Substitutions in a minibinder against an actinomycete NUDIX hydrolase

The binder covers the N-terminal segment of a NUDIX hydrolase from Actinomycetes, a short strand and the loop after it, along with a neighbouring patch of polar and charged residues. It has 64 residues and meets this surface mainly with its second strand and second helix. All structures and binding outcomes here are computed predictions, and none has been tested by experiment.

Target sequence: MPQRFDYFDDPAAPPPTSVVPSATAFVQHAGRVLMIERTDNGHWSMPGGALDLGESLPECAVRETREESGIDVEIVGLIGIYSDPRHLIHYTSDDEVRQEFTVVYRARPNDPDQPPKTSSESSRVEWIDVSEMPNLPMDRSQRLRIEHALNREGPWLG

Starting binder sequence: SLQEYAEDFARENGLVGFELSVSEHDGEISQSLEWLEPVSADDARAIRAAMLEAAEEYVEEAAQ

Predicted complex (target, then binder):
């Protein structure tokens, strides 16, 4: 049975086997943030995913946002680079232990009235009021990155 | 819910020093523990195993 285990600063963590570059989009409009409720765990996250061959990181963020949420966006800034080697994800199906690596961009919708659409990876896609964010179930890493996007001056360097 | 069950299991068995996130989708369990204080590798393995067994039991009972 496939399982996923997240480790952060954990002495029981297995050694990493891979690093996969990824891009994430913090998409904000009118005091709301575009968020995805994941099908696999019911946690809310920003749109994002692994870099494909032949694209840049900003292109990856735009593509993943469209695929996961149906929303076309423009990248307008950098929130930060997240590469803490203590953050490991073990996928039991192929025994991959992935060291987390993502670049989080600030983005805005091309058309704020464009309706969100779910994907196979999302059960809900919604514009969430910033005031409601503390009440959403989220991984620690997502919560930290959103806090940085809302409150930090200058990009997180890693 | 699985999260509430697992939190109750940890409390009832004196398993402390971490924050837990656990979920299930189509029988696939995702588990994350955030240690609030330093932990030995042996203790981390034992606690992770105990929490996984509890989650697996919950999922199996819910499927019956």

At the start, binder I29 and Q31 pair with the target's strand through backbone hydrogen bonds to R4 and D6. Binder W35 and R48 engage target D10, while binder V39, A41 and A44 gather around target P11. Each variant is made from the running best and compared with it.

Variant 1. The substitution is L to R at position 33, in the binder's second strand, and predicted binding is much weaker. The leucine only grazes target D6, and with arginine no reliable complex emerges. So little target contact is at stake that the leucine may matter more for the binder's own packing, where a charge would fit poorly. The starting design remains the running best.

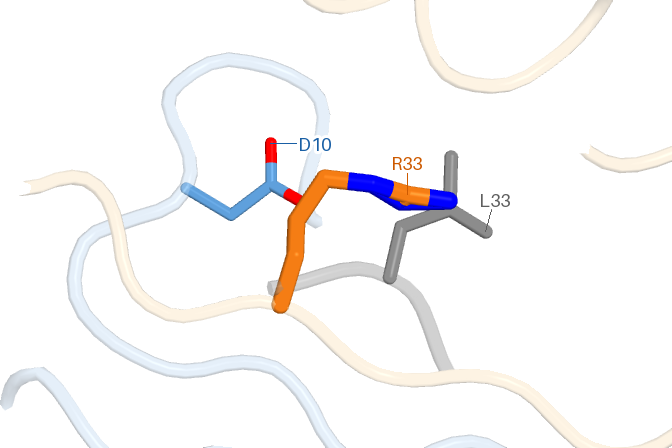
L to R at position 33 near target D10, with the old side chain gray, the new one orange and the target blue. Throughout, dashed lines are the polar contacts of just the one model drawn; only those that persist from model to model count as bonds in the text.

Variant 2. A to S at position 44, in the second helix, is predicted to stabilize the complex. The alanine rests against target P11, whereas the serine hydrogen-bonds to target D10. A hydroxyl suits that carboxylate and adds little bulk, which plausibly outweighs the loss of a hydrogen bond between binder S21 and target H43. This variant becomes the running best.

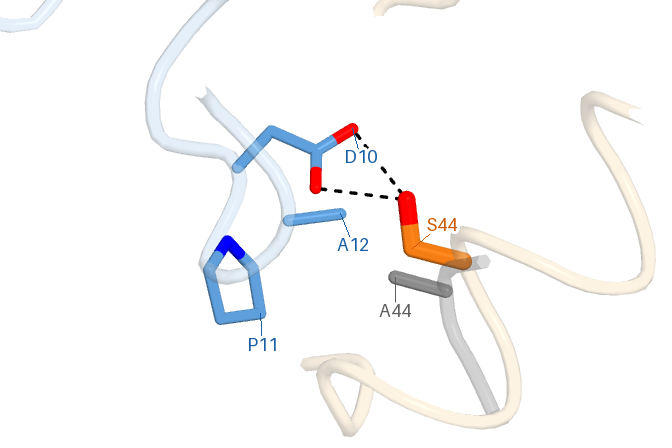
A to S at position 44, with target D10, P11 and A12.

Variant 3. With Q to M at position 31, in the second strand, predicted binding is essentially unchanged. Both residues make backbone hydrogen bonds to target R4 and D6 and lie against target F5. The glutamine's amide therefore seems dispensable, but the methionine is not carried forward.

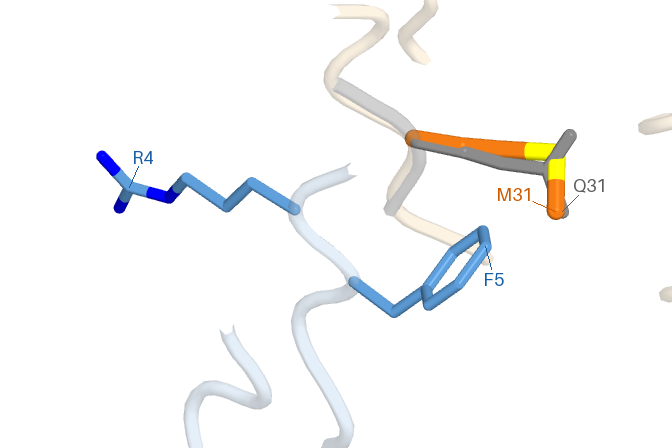
Q to M at position 31, with target R4 and F5.

Variant 4. L to S at position 36, in the loop after the second strand, is predicted to be tolerated, with no real gain or loss. The leucine just brushes target R140, and the serine has no lasting contact, so little appears to be given up. The running best keeps its leucine.

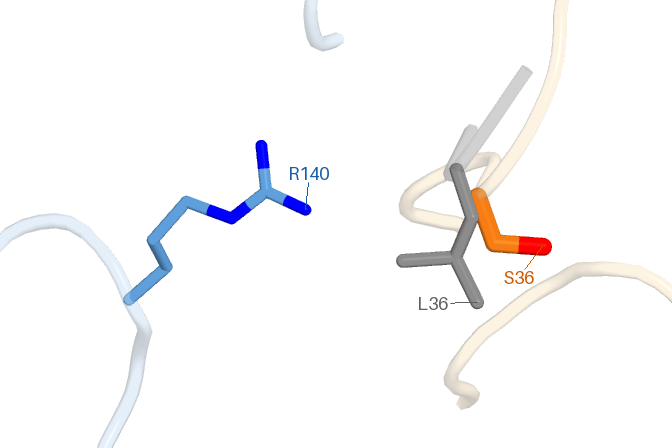
L to S at position 36, with target R140.

Variant 5. E to M at position 19, in the first strand, is combined with L to Y at position 36, and the pair is predicted to be very damaging. E19 has no consistent target contact, and L36 only skims target R140. The variant cannot be placed on the target with confidence. The old contacts do not explain this, and neither substitution can be blamed alone. Both are dropped.

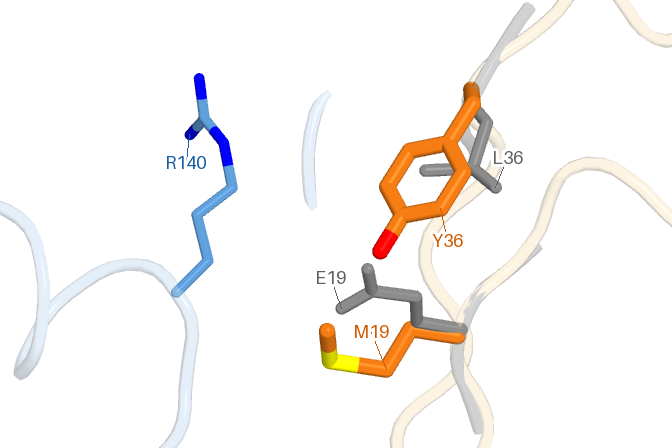
E to M at position 19 and L to Y at position 36, with target R140.

Variant 6. After S to T at position 44, predicted binding is sharply reduced. Threonine keeps the hydrogen bond to target D10 and presses against D10, P11 and A12. Binder R45 also comes to rest on A12, while binder E34 loses a salt bridge to target R140. The extra methyl group may crowd the target's loop and shift the binder, so that more contact means a poorer fit. Serine stays.

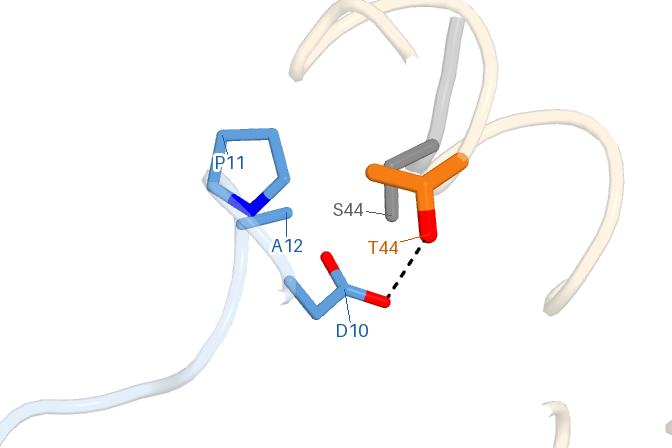
S to T at position 44, with target D10, P11 and A12.

Variant 7. I to Q at position 29, in the second strand, is predicted to destabilize the complex. Isoleucine lies against target M1 and makes a backbone hydrogen bond to R4. Glutamine keeps that bond and adds others to target Q3, but leans on P2 instead of M1. Nearby contacts rearrange: binder E28 leaves P2, binder L52 moves from Q3 to M1 and P2, and binder R48 loses its hydrogen bond to the D6 backbone. The new bonds apparently do not make up for the isoleucine's hydrophobic fit, and it is retained.

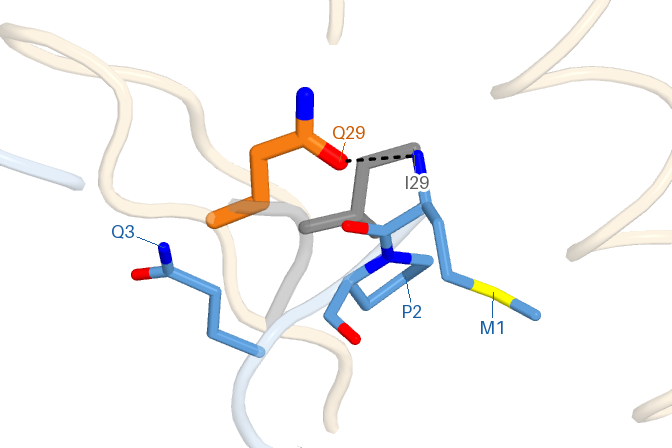
I to Q at position 29, with target M1, P2 and Q3.

Variant 8. R to K at position 45, in the second helix, leaves predicted binding about the same. Arginine hardly reaches target A12, while lysine settles against it. The charge is conserved and the added contact seems to be worth little, so the running best is unaltered.

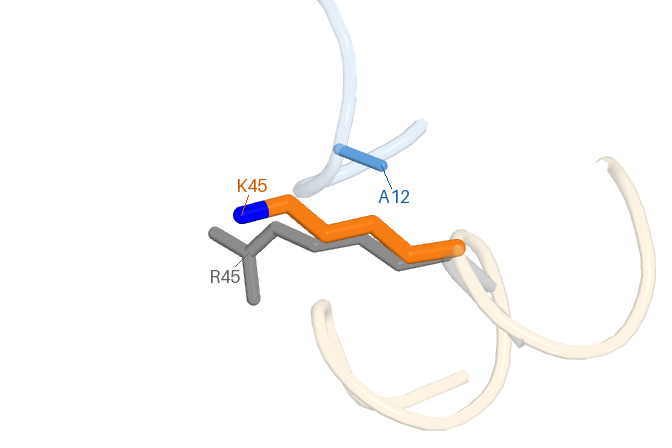
R to K at position 45, with target A12.

Variant 9. For S to Y at position 44, predicted binding is far weaker. Serine hydrogen-bonds to target D10, but the tyrosine variant yields no trustworthy arrangement of the two chains. Although tyrosine also has a hydroxyl, it comes at the end of a large ring. Together with the threonine result, this suggests that there is room only for a very small side chain, and serine is kept.

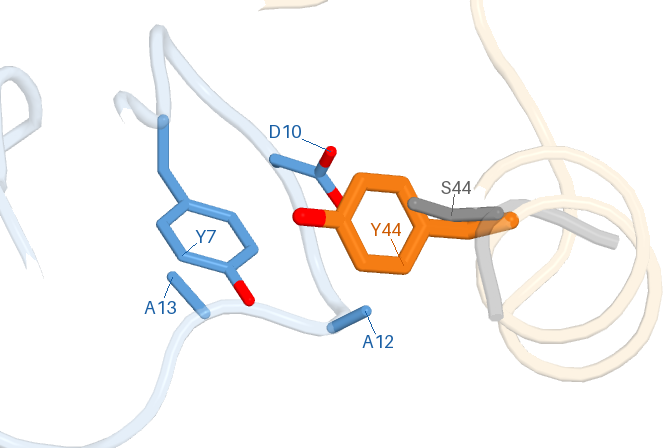
S to Y at position 44, laid onto the earlier design's pose, with target Y7, D10, A12 and A13.

Variant 10. E to Q at position 28, in the second strand, together with L to P at position 52, in the second helix, is predicted to destabilize the complex severely. Beforehand, E28 touches target P2 and Q3, and L52 covers target Q3 and F5. Afterwards there is no dependable binding mode to inspect. Proline within a helix removes a backbone hydrogen bond and is the natural suspect, but the two substitutions are not tested separately. Neither is kept.

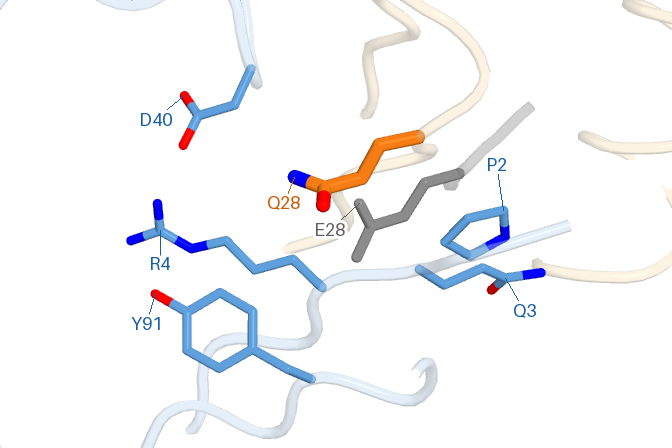
E to Q at position 28, with target P2, Q3, R4, D40 and Y91.

Variant 11. S to R at position 30 and Q to L at position 31, neighbours in the second strand, are together predicted to be advantageous. S30 simply lies against target R4. Arginine keeps that contact and forms salt bridges with target D6 and D40, although it also approaches the positive charges of target R4 and R38. L31 preserves the backbone bonds to R4 and D6 and the contact with F5, whose ring suits a nonpolar neighbour.

Elsewhere, binder R48 gains contact with F5 but loses its bond to the D6 backbone. Binder E34 gains a hydrogen bond to the backbone of target R140 and comes close to the negative charge of target D139. The salt bridges are an appealing explanation, though neither substitution is isolated, and both enter the running best.

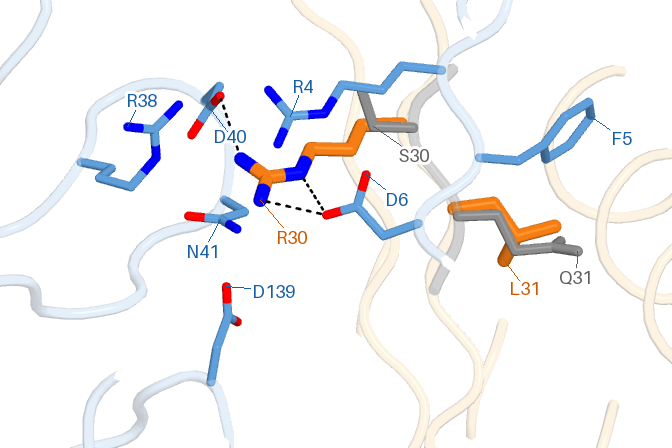
S to R at position 30 and Q to L at position 31, with target R4, F5, D6, R38, D40, N41 and D139.

Variant 12. With E to D at position 34, in the second strand, predicted binding is improved. Glutamate packs against target R140, forming a salt bridge and a hydrogen bond to its backbone, but also sits near target D139. The shorter aspartate makes only glancing contact with R140, and binder S32 comes away from target D6. Relief of repulsion from D139 may be the benefit, though the mostly lost contacts do not clearly explain it. This variant becomes the running best.

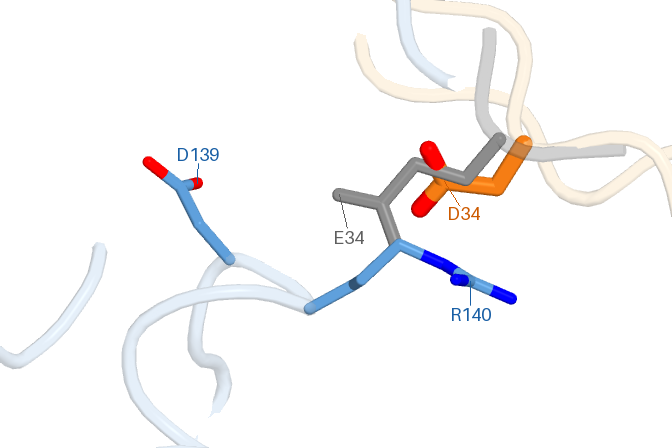
E to D at position 34, with target D139 and R140.

Variant 13. Predicted binding is reduced by I to V at position 29. Both residues touch target M1 and make backbone hydrogen bonds to P2 and R4, and binder E56 gains a contact with M1. These contacts do not account for the decline. As glutamine also fares worse, the site may need both the size and the hydrophobicity of isoleucine, which stays.

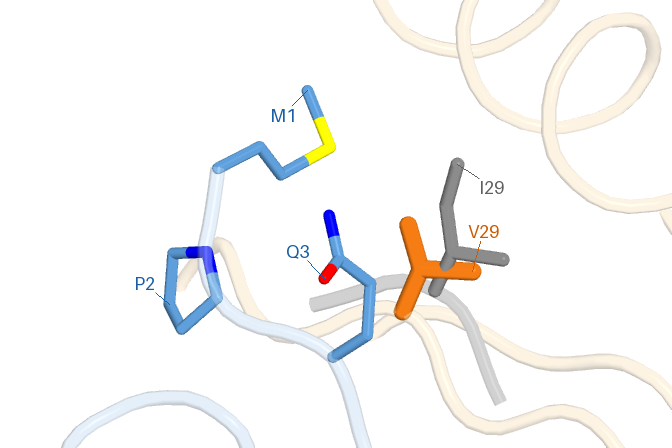
I to V at position 29, with target M1, P2 and Q3.

Variant 14. G to F at position 27, in the turn between the binder's strands, is predicted to be highly damaging. Either residue has only marginal contact with target M1 and P2. Binder S21 gains a hydrogen bond to target N41, and binder S23 bonds to and rests on target D40. Those gains offer no reason for the outcome, but the turn may need a backbone shape that glycine adopts more easily. Glycine is retained.

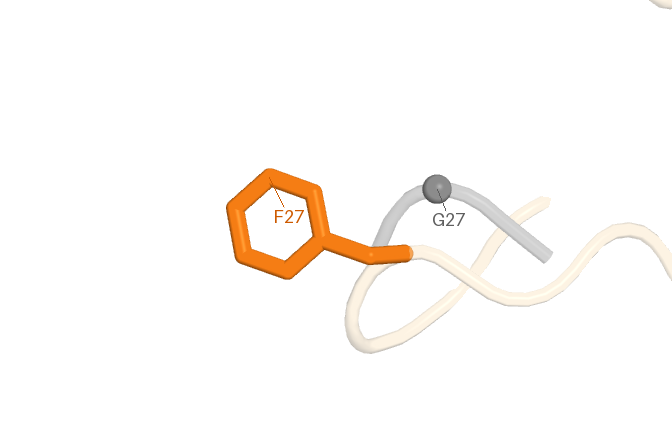
G to F at position 27, with no target residue close enough to be drawn.

Variant 15. R to W at position 30 makes predicted binding much weaker. In the running best, the arginine forms salt bridges with target D6, D40 and now also D139. Tryptophan keeps only the contact with target R4, and binder S23 parts from target N41. A neutral ring avoids repulsion from target R4 and R38, but pairing with the three aspartates appears to matter more. Arginine stays.

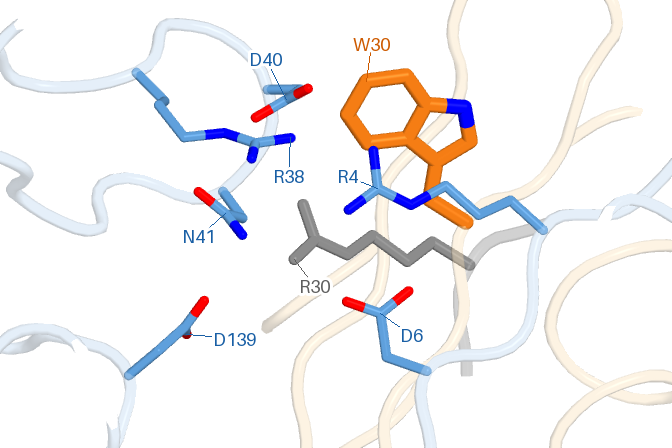
R to W at position 30, with target R4, D6, R38, D40, N41 and D139.

Variant 16. R to M at position 48, in the second helix, is predicted to destabilize the complex greatly. Arginine lies along target F5 and Y7 and forms a salt bridge with D10, while the methionine variant finds no convincing position on the target. Methionine could offer nonpolar contact to the rings but has no charge for D10, which probably explains the loss. It is not adopted.

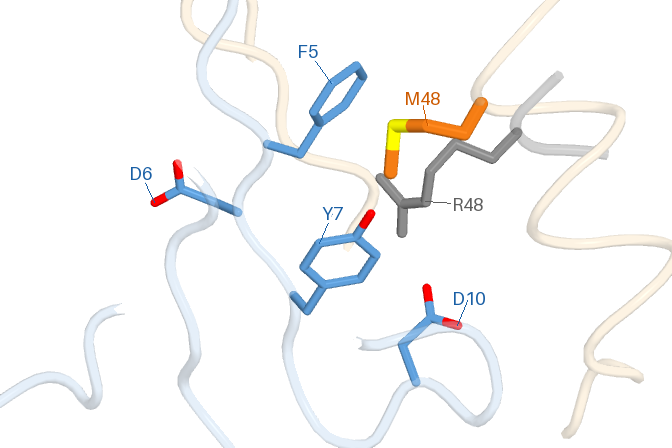
R to M at position 48, with target F5, D6, Y7 and D10.

The overall best is variant 12, which carries S to R at position 30, Q to L at position 31, E to D at position 34 and A to S at position 44. Its predicted binding is much stronger than that of the starting design, and its interface is modelled with confidence.

Final binder sequence: SLQEYAEDFARENGLVGFELSVSEHDGEIRLSLDWLEPVSADDSRAIRAAMLEAAEEYVEEAAQ

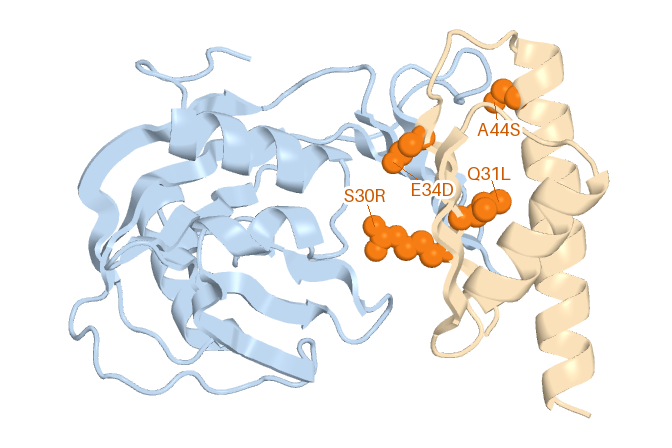
The whole final complex, with the target pale blue, the binder pale orange and the side chains that differ from the start as orange spheres.

For this target, the predictions favor a binder strand that pairs with the backbone of target P2, R4 and D6. Along it, they favor isoleucine at position 29 against target M1 and arginine at position 30 among target D6, D40 and D139. Position 31 is more permissive, with glutamine, methionine and leucine all lying against target F5. At position 34, near target D139, aspartate is preferred to glutamate.

Target D10 is the other focus, held by binder W35, a small hydroxyl-bearing serine at position 44 and a positively charged arginine at position 48. Binder V39 and A41 against target P11, and L52 against target Q3 and F5, supply nonpolar packing, though none is tested alone. The predictions disfavor anything larger than serine at position 44, neutral hydrophobic replacements for the arginines at 30 and 48, and glutamine or valine at 29. They also favor keeping L33 and G27, which may support the binder's shape, and probably avoiding proline in the second helix.